# Nanobody edits against a YopX domain protein

The target is a YopX protein domain-containing protein from Bacillota.

Target sequence: MKTIDVFQCELNKTIPLEYIGSVKYIGESFGVDSLTNDYEYNIVKDDNGDLKVVDDSEEDYLYDLMNPRPTNNSSLGGKFYYVDDPDGILANVGIEEYNN

Starting nanobody, numbered sequentially along the chain: QVQLVESGGGLVQAGGSLRLSCAASGFTGIIKGMAWYRQAPGKEREWVAAIYARNGITRYADSVKGRFTISRDNAKNTVYLQMNSLKPEDTAVYYCNVDLPTEGYGLDDYWGQGTQVTVSA

Structure prediction before any mutation:
Amino acid sequence: MKTIDVFQCELNKTIPLEYIGSVKYIGESFGVDSLTNDYEYNIVKDDNGDLKVVDDSEEDYLYDLMNPRPTNNSSLGGKFYYVDDPDGILANVGIEEYNN
Amino acid sequence: QVQLVESGGGLVQAGGSLRLSCAASGFTGIIKGMAWYRQAPGKEREWVAAIYARNGITRYADSVKGRFTISRDNAKNTVYLQMNSLKPEDTAVYYCNVDLPTEGYGLDDYWGQGTQVTVSA
Repeated sequence: MKTIDVFQCELNKTIPLEYIGSVKYIGESFGVDSLTNDYEYNIVKDDNGDLKVVDDSEEDYLYDLMNPRPTNNSSLGGKFYYVDDPDGILANVGIEEYNN
Repeated sequence: QVQLVESGGGLVQAGGSLRLSCAASGFTGIIKGMAWYRQAPGKEREWVAAIYARNGITRYADSVKGRFTISRDNAKNTVYLQMNSLKPEDTAVYYCNVDLPTEGYGLDDYWGQGTQVTVSA
């Protein structure tokens, strides 16, 4: 099981979380420290078993992996494409492979 | 219902100081990232400063570096912009922009209604 260190703001330290794979975000950049067009992000699994995105804040947050966008419609968001999916988990969610 | 309340604007002479506040309420959790923008009459809105959730890392536009300081108080879900050595070109409506966690997936992006800052020569 591969892990990466992910910062936890409320703890003011990093903790190891299970690494699932990585995605590229294509779409409208949104938020102060959320998602930026053409950036790559690691996907991790937290202690609850939730798949989370290590976004621009470098902390893990819960996103709709098939429709990443703010729920208040302040942006249309975009789409994730997986770049690394060693166990096929992102593909099973329905995320398409990134192709140039 | 999420509410952002900006305050601290006003009229000040060049060289003076103001402290802006943006207090967020009506949600569960801690504000993620926060930024200040400003818009002068007839100009496009421009980014001024940001503070990230991670360790309170701050960034500033070149035009305000060394004069403005962004900070946050997580217990009050409030962000501040301390503005020193104010110049007439700092005259603008200042807007707070915050990312707030939702109870489900993702984060919501909110904007305040703005607070006027006027710097007289």

All structures and effects on binding here are computed by a model rather than measured.

## The binding loops around target V32, D33 and E58

What does G33->L + Y110->I do, given that binder G33 only grazes target V32 and D33, and binder Y110 grazes target N72? The step ranks lower than the starting design, which remains the incumbent. No reliable pose emerges, but leucine may need room that glycine did not.

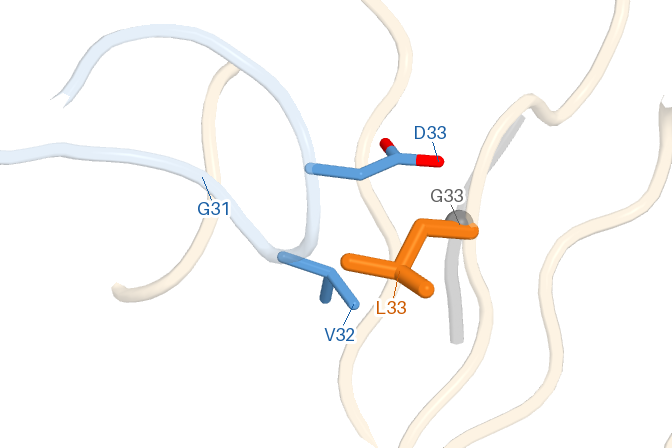
G33->L, overlaid on the earlier pose near target V32 and D33, with the old side chain gray, the new one orange and the target blue. In every panel, a dashed line is a polar contact in that particular model; the text goes by what most predictions agree on, which may be fewer bonds.

How does Y52->K + G104->F + D108->E fare? Binder Y52 rests on target V32 and D33, G104 brushes target L62, and D108 hydrogen-bonds to target T71 and N72. The modelled interface deteriorates. The pose is uncertain, so lost aromatic packing is only one candidate cause.

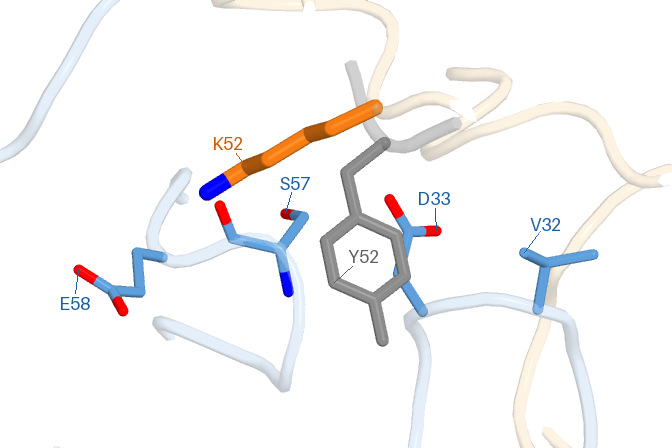
Y52->K, overlaid on the earlier pose near target V32 and D33.

What follows from K32->N + M34->Y + A35->I? Binder K32 forms salt bridges with target D33 and D55, while M34 skims target V32 and A35 sits against it. The step is predicted to be damaging. No dependable pose results, though lost charge or crowding could explain it.

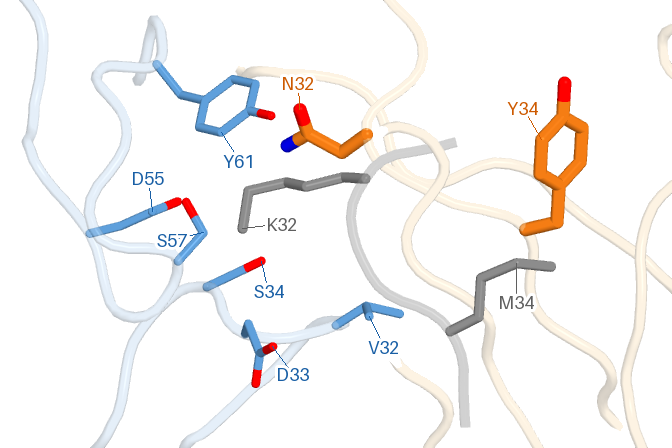
K32->N + M34->Y near target V32, D33 and D55.

Binder R54, in CDR2, lies against target F7 and pairs with target E58, so what does R54->L do? It ranks lower, with an unresolved pose. Leucine cannot form the salt bridge, though that need not be the cause.

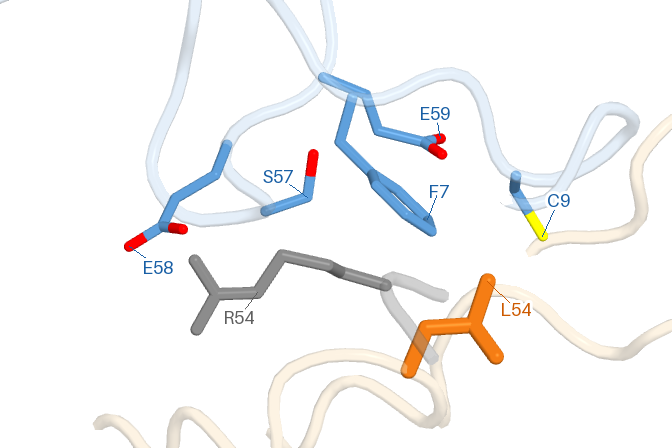
R54->L near target F7 and E58.

What about G33->A + Y105->W + D108->V? Binder G33 grazes target V32 and D33, Y105 lies along target L62, Y63 and D64, and D108 bonds to target T71 and N72. The step is predicted to destabilize the complex. Valine cannot keep those side-chain hydrogen bonds, but without a trustworthy pose no edit can be singled out.

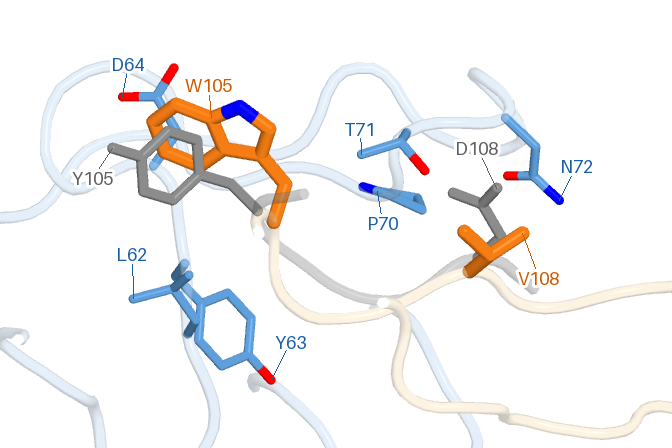
Y105->W + D108->V near target L62, Y63, T71 and N72.

How does G104->K + L107->K + Y110->P change CDR3? The old residues make only glancing contact: G104 with target L62, L107 with target S34, Y63, P70 and T71, and Y110 with target N72. The modelled interface deteriorates. Placement is uncertain, although proline might restrict the loop's shape.

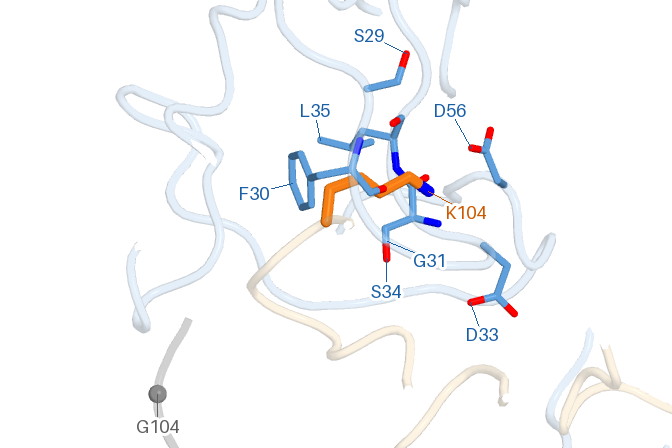
G104->K, overlaid on the earlier pose near target G31, D33 and S34.

What happens when R54->T replaces the arginine beside target F7 and E58 with a small polar residue? The edit is predicted to be tolerated, ranking about level, and is not kept. Its pose is unreliable, but the tie suggests that losing the salt bridge cannot alone explain leucine's result.

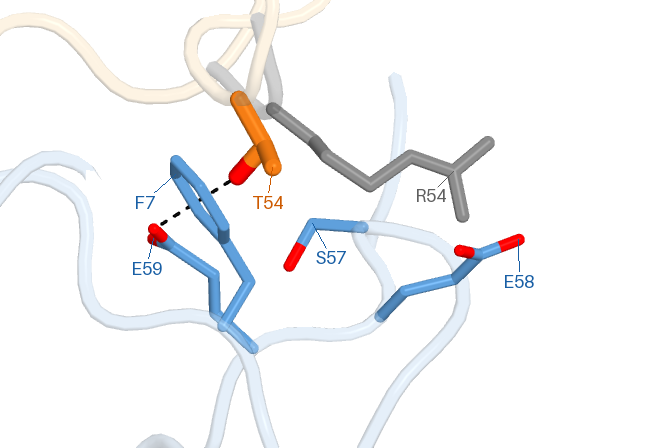
R54->T near target F7 and E58.

And R54->M + D108->E, which alters both that arginine and the aspartate bonded to target T71 and N72? The ranking is essentially unchanged, so the incumbent stays. The pose is again unclear, and no simple rule of charge or hydrophobicity accounts for position 54.

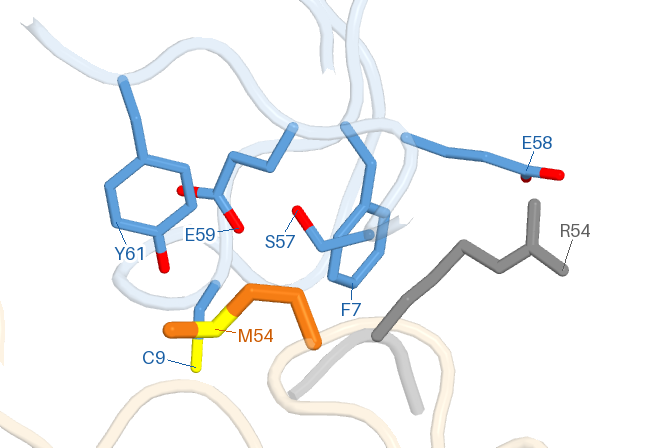
R54->M near target F7 and E58.

What comes of K32->L + D99->Y + Y110->W? Binder K32 pairs with target D33 and D55, D99 hydrogen-bonds to target S34 and the V32 backbone, and Y110 brushes target N72. The step is predicted to be damaging. No firm pose appears, but trading polar anchors for hydrophobic bulk plausibly suits this acidic patch poorly.

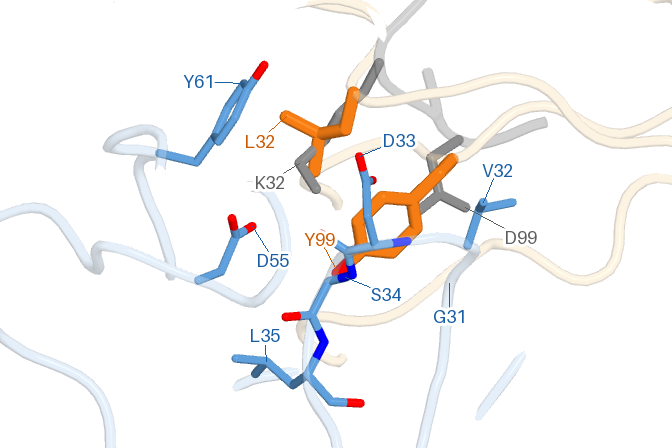
D99->Y + K32->L, overlaid on the earlier pose near target V32, D33, S34 and D55.

## CDR3 beside target L62 and N72

What is the effect of Y105->K + D109->N, where binder Y105 lies along target L62 to D64 and D109 bonds through its backbone to target N72? The modelled interface improves, and this becomes the incumbent. Binder K105 still touches target L62, and N109 keeps the backbone bond. The contacts do not explain the gain, but both edits make the binder less negative, which may suit an acidic target.

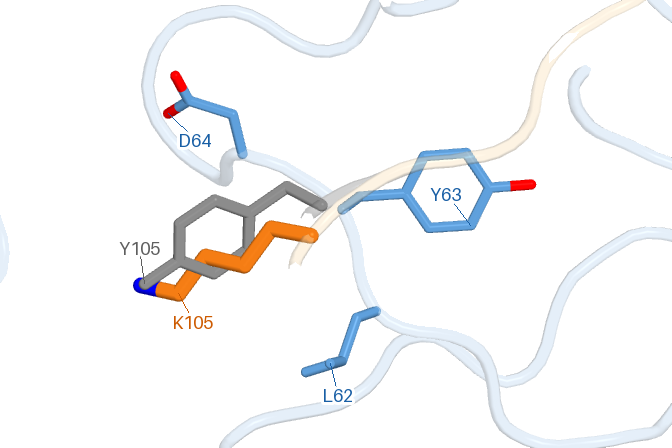
Y105->K near target L62, Y63 and D64.

In this new background, what does D108->E do alone to the residue bonded to target T71 and N72? It is predicted to stabilize the complex and is carried forward. Binder E108 has no persistent target contact, and G106 loses its backbone bond to target L62. However, binder K105 gains salt bridges with target E59 and D60, so releasing the old bonds may let the loop settle differently.

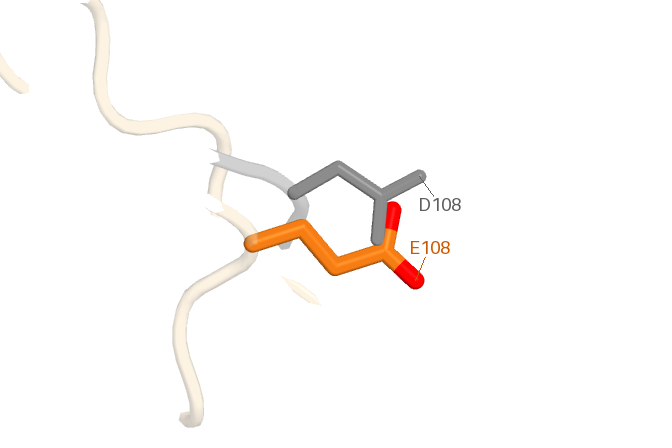
D108->E, with the old binder overlaid on the new pose and no target residue close enough to draw.

How does K105->R compare? Besides those salt bridges, binder K105 now hydrogen-bonds to target Q8 and the L62 backbone and leans on target K52 and Y61. The edit ranks lower. Arginine only skims target L62, Y63, D64 and T71, suggesting that its larger head fits poorly despite the same charge.

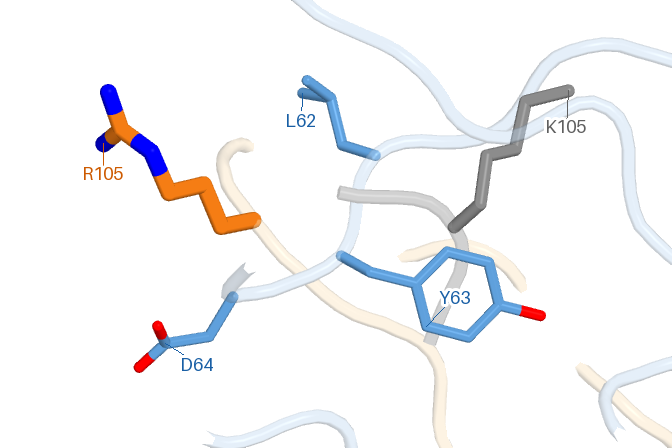
K105->R near target L62, Y63 and D64, with the old binder overlaid on the new pose.

Binder N109 sits against target T71 and N72, so what does N109->P do? It is predicted to be severely damaging. Proline touches the same residues, but binder K105 loses its salt bridge to target E59. A stiffer backbone lacking its amide hydrogen probably distorts the loop.

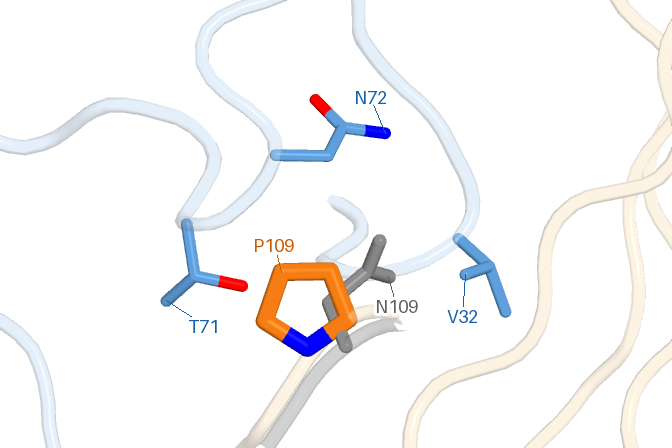
N109->P near target T71 and N72.

What does G104->W do where glycine scarcely reaches target K52 and L62? The modelled interface deteriorates. Tryptophan makes the same faint contacts, so it seems to cost flexibility without adding useful packing.

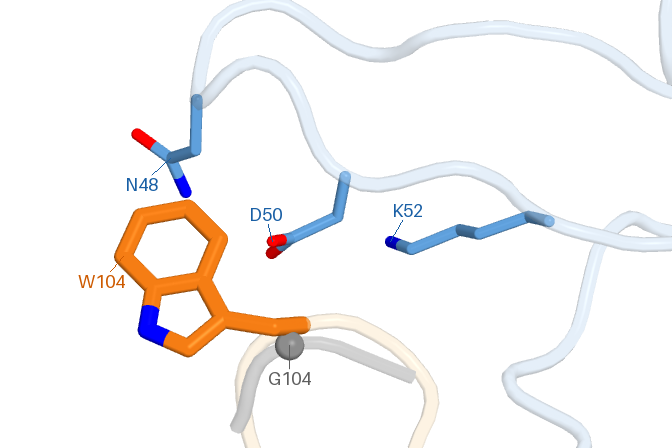
G104->W near target N48, D50 and K52.

How does K105->R + N109->S fare, changing the lysine paired with target E59 and D60 and the asparagine against target T71 and N72? The step is predicted to destabilize the complex. Serine keeps the asparagine's contacts, but arginine pairs with target D50 instead, and binder K32 loses its bridge to target D55. Arginine again appears unable to take over lysine's site.

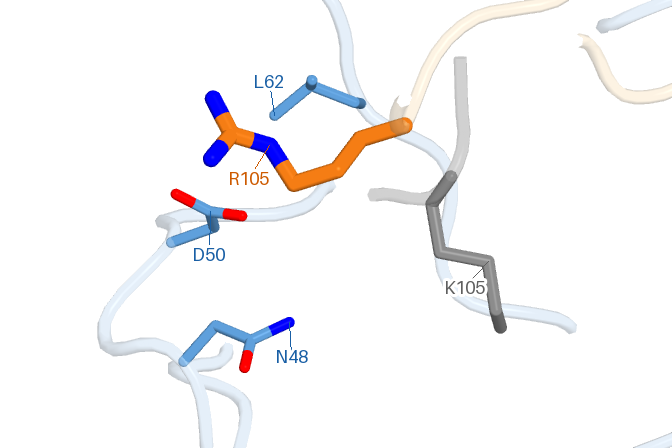
K105->R near target N48, D50 and L62, with the old binder overlaid on the new pose.

What results from G104->R + K105->H, replacing the glycine near target K52 and the lysine paired with target E59 and D60? The step is predicted to be advantageous and gives the new incumbent. Binder R104 forms a salt bridge with target D50 and a backbone bond to target K52. Binder H105 hydrogen-bonds to target E10 and the backbones of D60 and L62. The pair may share the polar work well, though neither edit is tested alone.

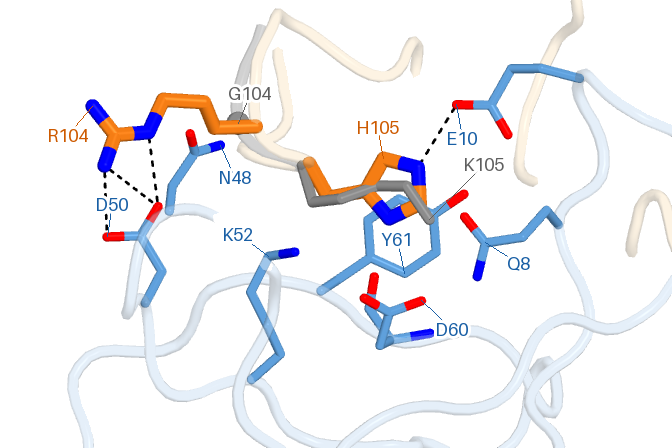
G104->R + K105->H near target E10, D50, K52 and D60.

## The surface around target D33 and Y61

Binder L107 now rests on target Y61, so what does L107->R do? It ranks lower. Arginine reaches target D33 and pairs with target D55, while binder K32 loses its bonds to both and pairs with target E10. The two positive side chains may compete for one acidic patch.

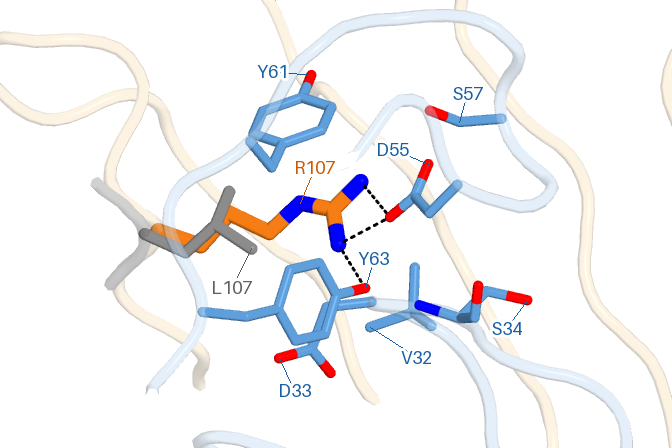
L107->R near target D33, D55 and Y61.

What about I57->R + P101->V + L107->R, where binder I57 touches target E58, and P101 and L107 touch target Y61? The modelled interface improves, and all three edits are kept. The pose shifts: binder R107 bridges to target D33 and D55, lies against Y61 and Y63, and bonds to the T71 backbone. Binder K32 moves to target E59, V101 stays on target Y61, and R57 has no lasting contact. Since L107->R alone ranks lower, its companions presumably help accommodate it, perhaps by freeing the loop from proline.

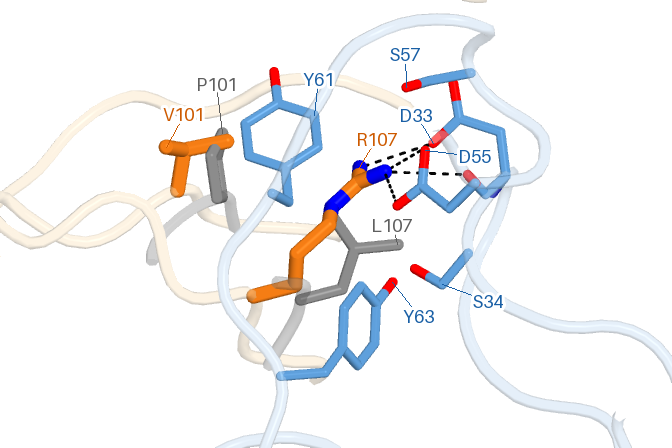
L107->R + P101->V near target D33, D55 and Y61, with the old binder overlaid on the new pose.

What does I30->P + D99->E do? Binder I30 has no steady contact, while D99 touches target G31 and bonds to the backbones of target V32 and D33. The step is predicted to be damaging. Binder P30 reaches target C9 and E99 bonds to target T71, but those backbone bonds vanish. The pose shifts, breaking the salt bridges to target E58 and E59. Glutamate may be too long here, though proline could also contribute.

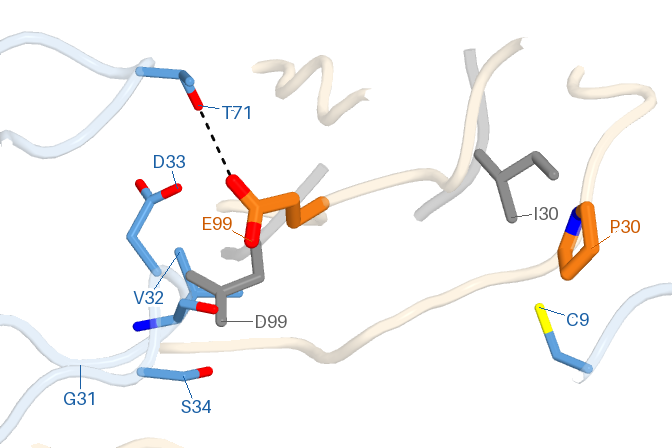
D99->E + I30->P near target C9, V32, D33 and T71.

## What the target wants

The best design carries I57->R + P101->V + G104->R + Y105->H + L107->R + D108->E + D109->N. It ranks far higher than the start, and its predicted interface is confident.

Its sequence: QVQLVESGGGLVQAGGSLRLSCAASGFTGIIKGMAWYRQAPGKEREWVAAIYARNGRTRYADSVKGRFTISRDNAKNTVYLQMNSLKPEDTAVYYCNVDLVTERHGRENYWGQGTQVTVSA

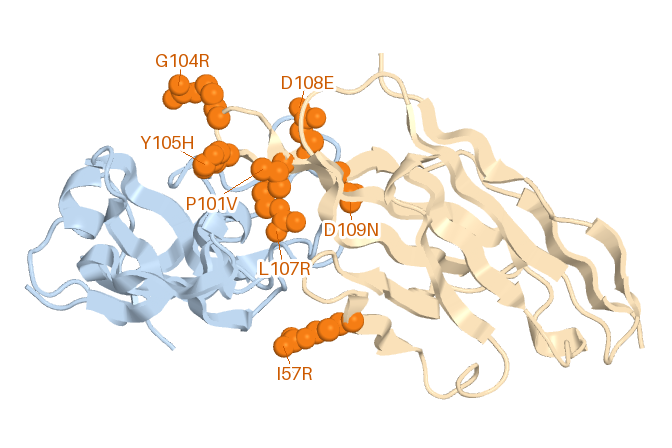
The whole final complex, with the target pale blue, the binder pale orange and the side chains that differ from the start as orange spheres.

The predictions favor positive side chains spread across separate acidic sites: binder R107 at target D33 and D55, K32 at target E59, and R54 at target E58, although threonine is tolerated at 54. Arginine at 107 is favored only alongside the edits at 57 and 101.

They also favor close packing around target V32 by binder A35 and Y52, with the short D99 bonding to the target backbone. In CDR3, binder V101 rests on target Y61, H105 bonds to target K52 and L62, and E108, N109 and Y110 line target N72. Binder R104 arrives with a predicted gain but keeps no steady contact in the final pose.

The predictions argue most strongly against proline at binder position 109, and also against leucine at 54, tryptophan at 104 and swapping lysine for arginine at 105. Combinations that enlarge binder G33 or D99, or remove the charge of K32, also rank lower, though the blame there cannot be assigned to one edit.